Substitutions in a minibinder against ribosomal protein eL33

The target is the large ribosomal subunit protein eL33 from TACK group archaea, or possibly one domain of it: MIRAPGLIISFRRGPRYQYNRQVLIKILDENIPRRSLVGARVEYVDKHGNRYVGRIVRVHGKGWNNVYRAIFYHGLPGQAINSRVVVIKK

The starting binder has 82 residues: SEEDIREFLEFLKKFEGLSKKDIEELKEMFIEALKKYPEGNPEVIMRLVVFDYADKKADEGDEELGERLQKRAVREMERFLQ

The target's site spans several strands and nearby loops. It offers positive charges (Arg41, Arg55, Arg58, Lys90), nonpolar and aromatic surface (Val38, Val57, Ile71, Tyr73) and accessible backbone at Gly39. The binder meets it mainly with helices 3 and 4. All structures and changes in binding here are computer predictions, with nothing measured at the bench. Each mutant is compared with the reference, the best design so far.

What happens if we change leucine 48 to aspartate? This helix 3 leucine lies against the target's Arg55 and Tyr73.

Result: The mutant ranks far worse, and no reliable complex is predicted. Even with an arginine nearby, burying a charge in place of a nonpolar side chain is probably costly.

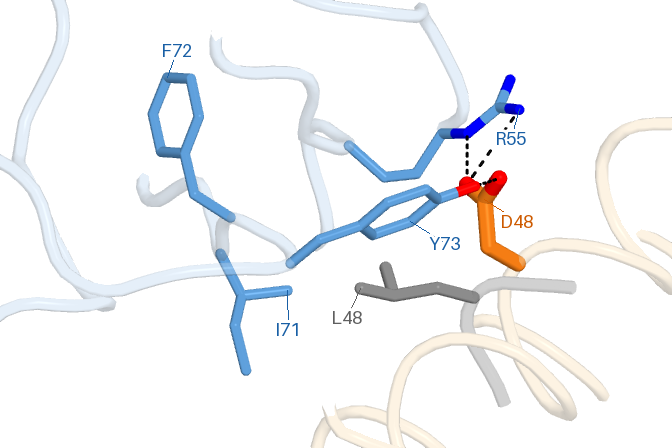
Leucine 48 to aspartate near the target's Arg55, Ile71 and Tyr73, with the old side chain gray, the new one orange and target residues blue. The close-ups each come from a single predicted structure, whose polar contacts are dashed; the text counts only contacts that most of the models share.

How about glutamine 70 to asparagine? From helix 4, the glutamine touches the target's Gly39 and hydrogen bonds to its backbone.

Result: This ranks better and becomes the reference. Asn70 makes the same contacts, so they do not explain the gain, though a shorter amide may have less flexibility to give up.

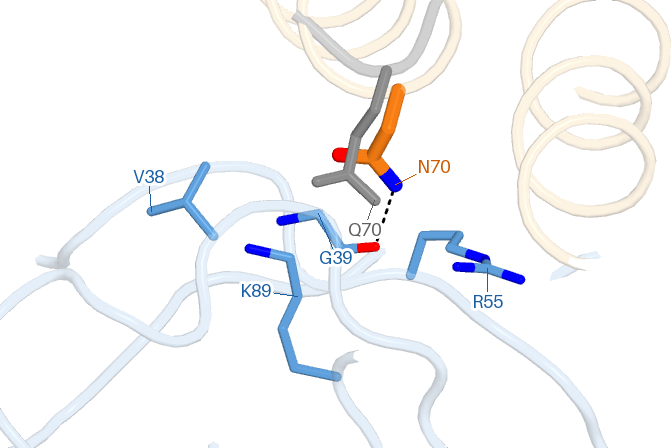
Glutamine 70 to asparagine, with the target's Val38, Gly39, Arg55 and Lys89.

What does glutamate 39 to glycine do? This binder loop residue has no lasting contact with the target.

Result: The ranking hardly moves, and the reference stays. The glycine only grazes the target's Arg21, and the glutamate seems to contribute little.

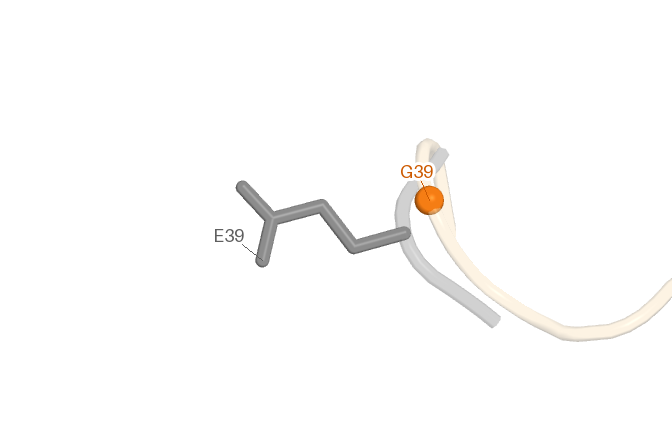
Glutamate 39 to glycine, with no target residue near enough to draw.

What if we combine leucine 48 to isoleucine, phenylalanine 80 to tyrosine and leucine 81 to phenylalanine? Leu48 meets the target's Arg55 and Tyr73. On helix 4, Phe80 brushes the target's Asn20, and Leu81 rests on its Asn20, Gln22 and Ile71.

Result: Together they rank far worse. Ile48 loses the target's Arg55, and both helix 4 positions lose its Asn20. The binder's Val44 and Val49 also let go of the target. Helix 3 may sit differently, but no single substitution can be blamed.

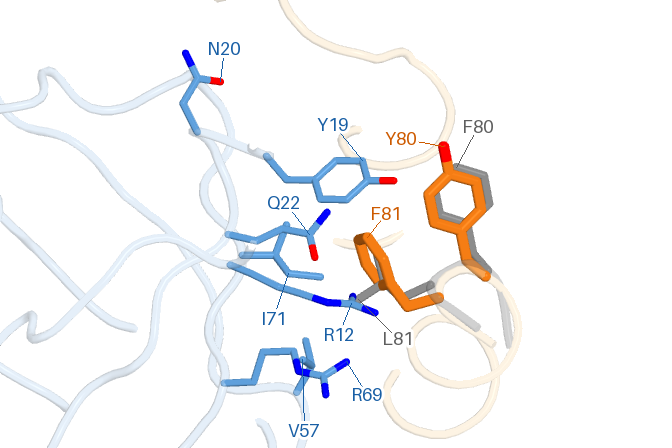
Leucine 81 to phenylalanine and phenylalanine 80 to tyrosine, near the target's Asn20, Gln22 and Ile71.

How does the binder take leucine 48 to methionine, aspartate 55 to threonine and leucine 81 to alanine? Both leucines supply the packing just described, while Asp55, on helix 3, forms a salt bridge with the target's Arg55 and touches its Lys90.

Result: It ranks far worse, with no dependable placement on the target. Losing a charge pair and nonpolar bulk together could account for this.

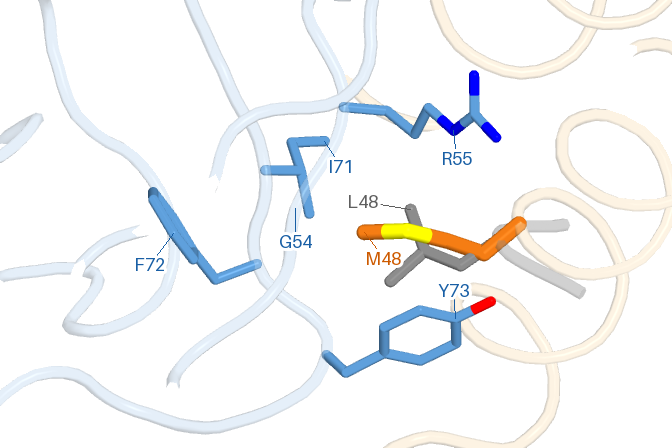
Leucine 48 to methionine, with the target's Arg55, Ile71 and Tyr73.

And asparagine 41 to aspartate? This binder loop residue only skims the target's Tyr19.

Result: It ranks about level with the reference and is not kept. Asp41 comes marginally within reach of the target's Arg21 but forms no salt bridge.

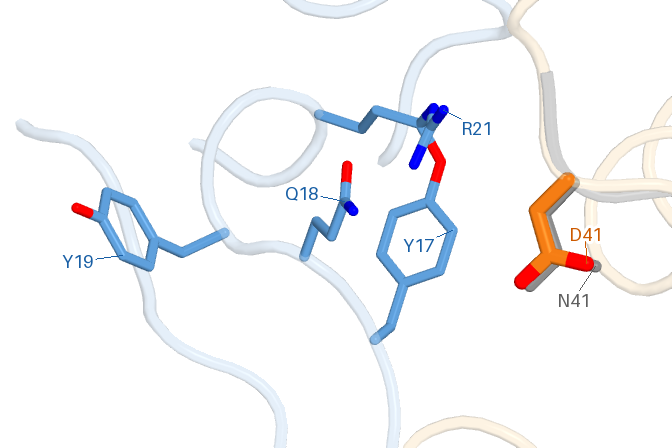
Asparagine 41 to aspartate, near the target's Tyr19 and Arg21.

What comes of valine 44 to methionine? The valine, on helix 3, sits against the target's Ile71.

Result: The ranking is essentially unchanged, so valine stays. Met44 keeps that contact, and the backbone of the binder's Glu39 gains a hydrogen bond to the target's Arg21. There appears to be spare room here.

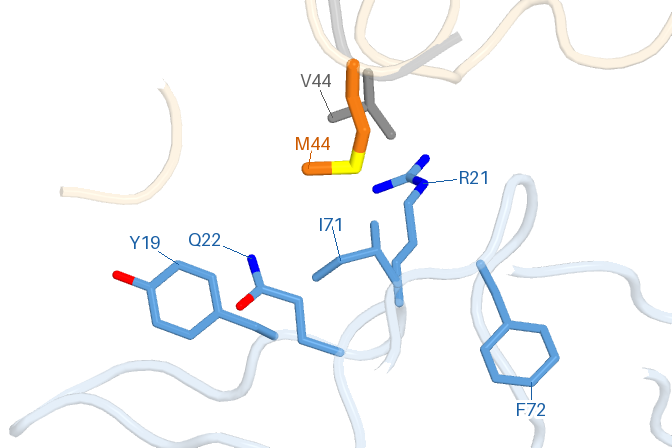
Valine 44 to methionine, with the target's Arg21, Gln22 and Ile71.

Where do asparagine 41 to aspartate, leucine 48 to isoleucine and asparagine 70 to serine lead? The old residues respectively graze the target's Tyr19, lean on its Arg55 and Tyr73, and bond to its Gly39 backbone.

Result: The mutant ranks far worse, and its position on the target is uncertain. Since Asp41 alone is neutral, suspicion falls on the branched isoleucine, the shorter serine or both.

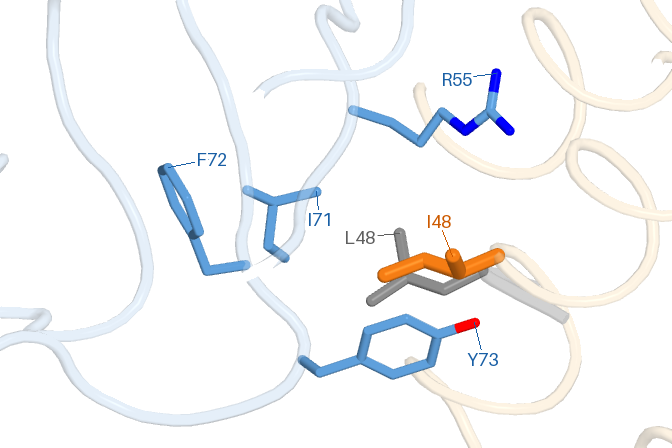
Leucine 48 to isoleucine, with the target's Arg55, Ile71 and Tyr73.

What about tyrosine 37 to valine, aspartate 52 to serine and glutamine 82 to leucine? From a loop, Tyr37 touches the target's Tyr73 and His74. Asp52, on helix 3, forms salt bridges with the target's Arg41 and Arg55, and both touches and hydrogen bonds to its Tyr73. Gln82 just reaches the target's Arg16.

Result: This combination ranks far worse. Val37 keeps its partners, Leu82 has none, and Ser52 retains only the hydrogen bond. The binder's Val49 also loses the target's Tyr73. The missing salt bridges are a plausible cause, though they are not tested alone.

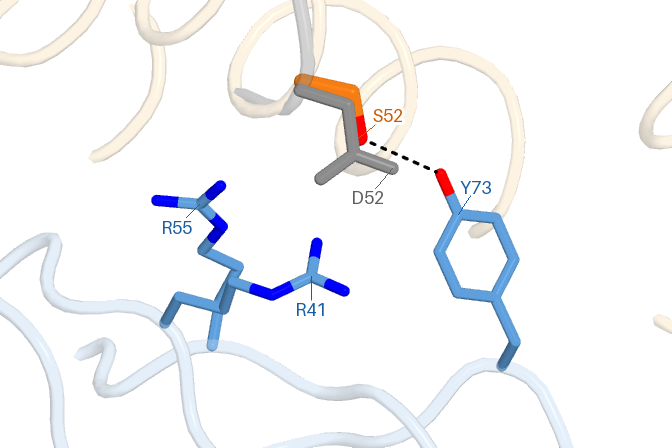
Aspartate 52 to serine, with the target's Arg41, Arg55 and Tyr73.

What follows from methionine 77 to aspartate? This helix 4 methionine covers the target's Val57 and Ile71.

Result: The design ranks far worse and yields no trustworthy complex. A carboxylate facing these nonpolar side chains would probably shed water without finding a partner.

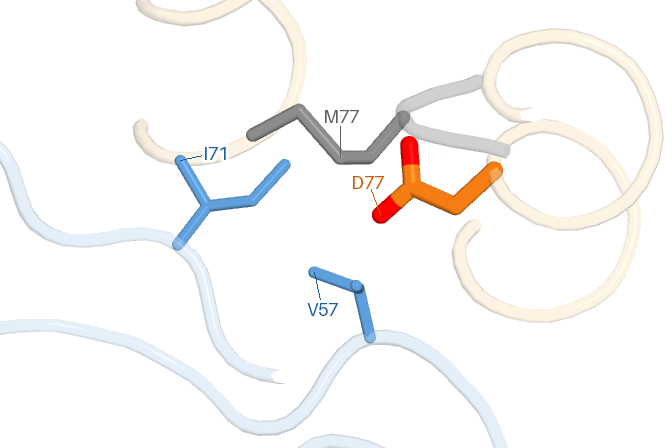
Methionine 77 to aspartate, with the target's Val57 and Ile71.

How does alanine 33 to tyrosine fare? The alanine, on helix 2, lightly touches the target's Tyr73.

Result: It ranks far worse. The new ring does lie against the target's Tyr73, but the binder's Val49 loses its packing there. The added bulk may disturb an existing fit.

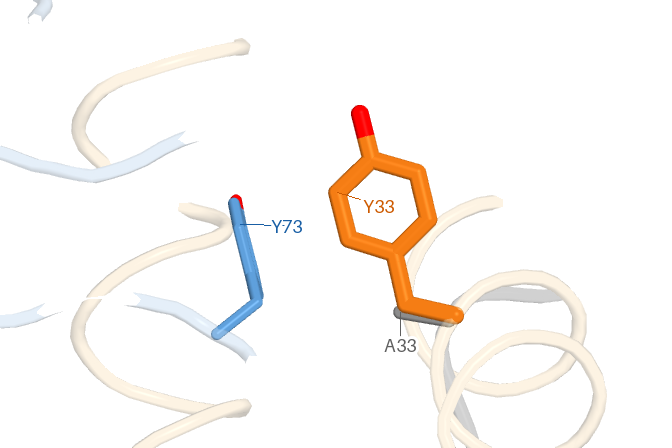
Alanine 33 to tyrosine, beside the target's Tyr73.

What happens with phenylalanine 51 to proline, glutamate 78 to arginine and leucine 81 to methionine? Phe51, on helix 3, rests on the target's Gly39 and Arg55. Glu78, on helix 4, grazes the target's Val57 and Arg58, and Leu81 meets its Asn20, Gln22 and Ile71.

Result: The mutant ranks worse. Pro51 and Met81 gain backbone hydrogen bonds to the target's Arg55 and Arg12 respectively, while the binder's Val49 loses its own. Arg78 crowds the like-charged Arg58 of the target. That repulsion, or proline straining the helix, may outweigh the gains.

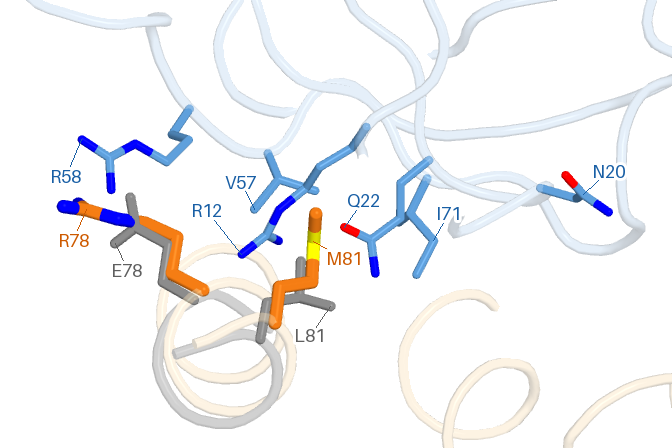
Leucine 81 to methionine and glutamate 78 to arginine, near the target's Arg12, Val57, Arg58 and Ile71.

What if asparagine 41 to aspartate joins leucine 48 to tyrosine and aspartate 59 to serine? Asn41 skims the target's Tyr19, Leu48 lies on its Arg55 and Tyr73, and Asp59, on helix 3, forms a salt bridge with its Lys90.

Result: The set ranks far worse, without a credible binding arrangement. A bulky ring at 48 and the lost charge at 59 are both candidate causes.

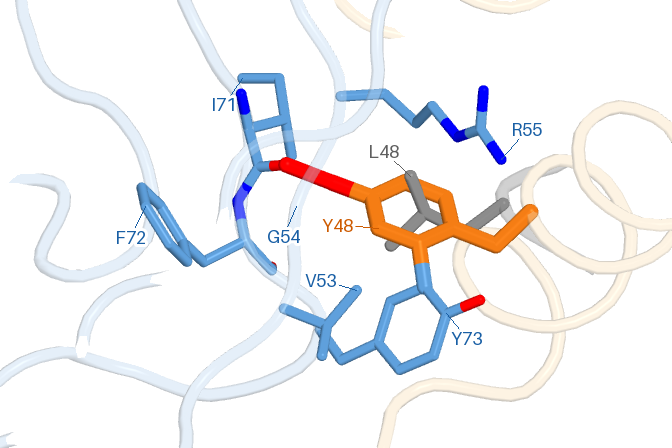
Leucine 48 to tyrosine, with the target's Arg55, Ile71 and Tyr73.

What does aspartate 55 to glutamate bring? The aspartate pairs with the target's Arg55 and touches its Lys90.

Result: Despite the conserved charge, it ranks far worse. Glu55 keeps the salt bridge but loses the target's Lys90, and the binder's Asn70 stops nestling against the target's Gly39. Length seems to matter as well as charge.

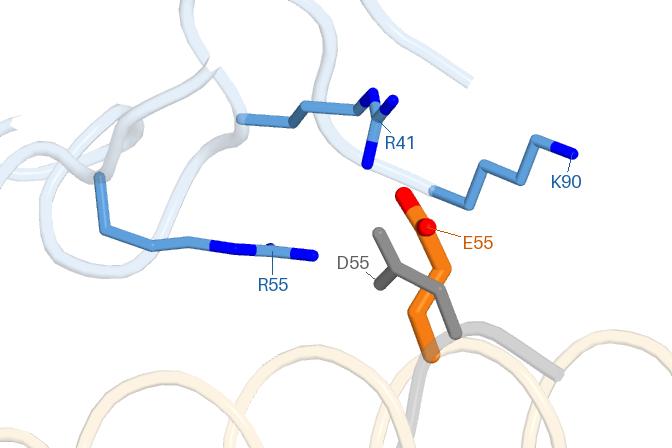
Aspartate 55 to glutamate, with the target's Arg41, Arg55 and Lys90.

How about leucine 48 to phenylalanine, at that same contact with the target's Arg55 and Tyr73?

Result: This one ranks worse. The ring additionally reaches the target's Gly54, Ile71 and Phe72, but the binder's Val44 and Ile45 lose their packing and Val49 its hydrogen bond. A larger residue probably props its neighbors away from the surface.

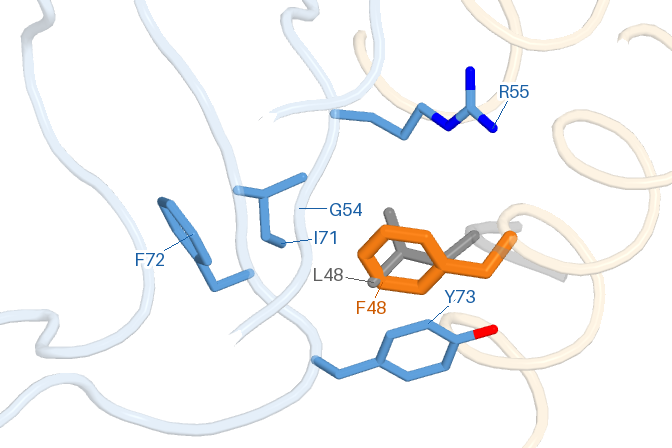
Leucine 48 to phenylalanine, with the target's Gly54, Arg55, Ile71, Phe72 and Tyr73.

And phenylalanine 51 to tryptophan? The phenylalanine lies over the target's Gly39 and Arg55.

Result: The mutant ranks far worse. Trp51 adds a hydrogen bond to the target's Gly39 backbone, and both it and the binder's Leu81 reach the target's Val57. However, the binder's Asn70 no longer sits snugly on that glycine, suggesting that the larger ring crowds it.

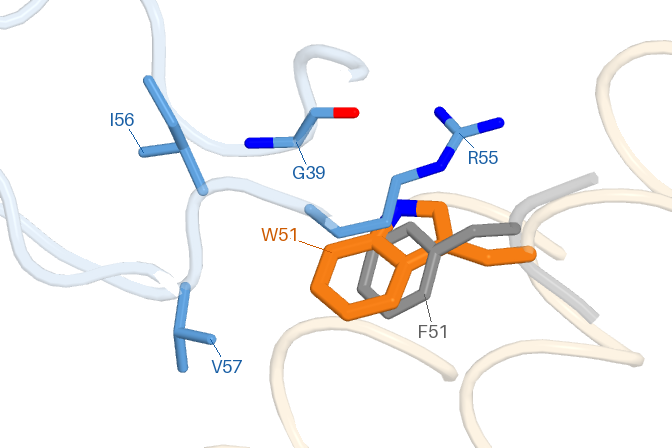
Phenylalanine 51 to tryptophan, with the target's Gly39, Arg55 and Val57.

What becomes of aspartate 55 to phenylalanine, where the aspartate meets the target's Arg55 and Lys90?

Result: It ranks far worse, and the prediction finds no convincing complex. The ring cannot form a salt bridge and, like glutamate, may be too large here.

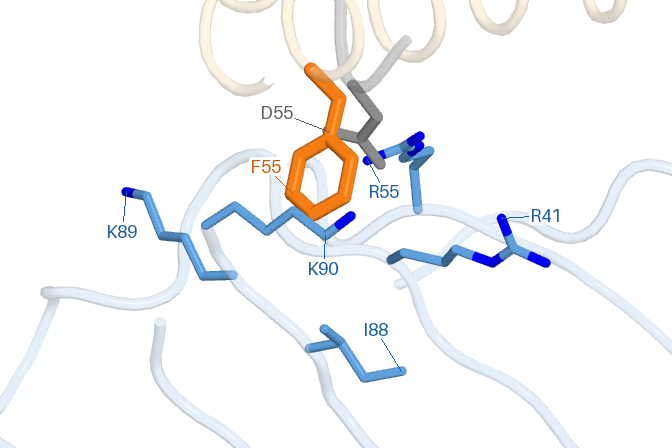
Aspartate 55 to phenylalanine, with the target's Arg41, Arg55 and Lys90.

What do glutamate 39 to arginine, asparagine 41 to proline and phenylalanine 51 to methionine do together? Glu39 has no stable partner, Asn41 brushes the target's Tyr19, and Phe51 covers its Gly39 and Arg55.

Result: This mutant ranks better and becomes the reference. Arg39 bonds through its backbone to the target's Arg21, which Pro41 grazes. Met51 lies against the target's Arg55 and makes a backbone hydrogen bond to it, while the binder's Leu81 gains the target's Val57. A slimmer residue at 51 or a stiffer loop may help, but the credit cannot be divided.

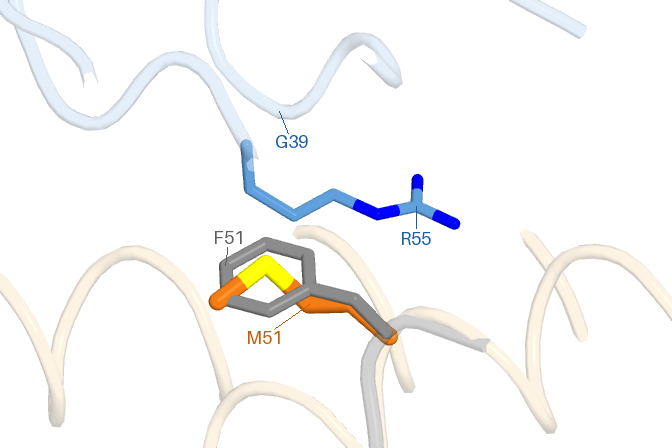
Phenylalanine 51 to methionine, with the target's Gly39 and Arg55.

That mutant is the best overall, carrying Arg39, Pro41, Met51 and Asn70. It ranks far better than the start, with a confidently predicted interface: SEEDIREFLEFLKKFEGLSKKDIEELKEMFIEALKKYPRGPPEVIMRLVVMDYADKKADEGDEELGERLNKRAVREMERFLQ

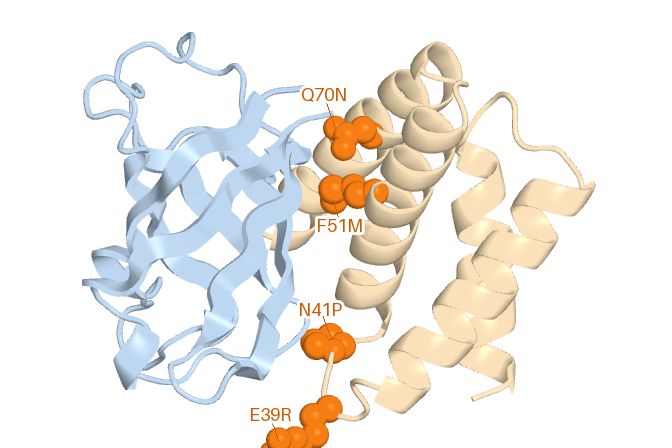
The whole final complex, with the target pale blue, the binder pale orange and side chains that differ from the start as orange spheres.

So what does this target want? The predictions favor a closely fitted nonpolar core on the binder: leucine at 48 against the target's Arg55 and Tyr73, methionine at 77 over its Val57 and Ile71, and support from Tyr37, Val44, Ile45, Val49 and Leu81. Beside that core, they favor aspartates at 52, 55 and 59 facing the target's Arg41, Arg55 and Lys90, with the clearest evidence at 55. The binder's Glu78 also pairs with the target's Arg58 in the final complex. Asparagine is preferred to glutamine at 70, and methionine at 51 does well in company with Arg39 and Pro41, two loop positions that tolerate change.

The predictions disfavor a negative charge at 48 or 77, a longer side chain at 55, and extra aromatic bulk at 33, 48 or 51. At those last three positions, new contacts come at the expense of existing ones, so judge a substitution by what happens to its neighbors too.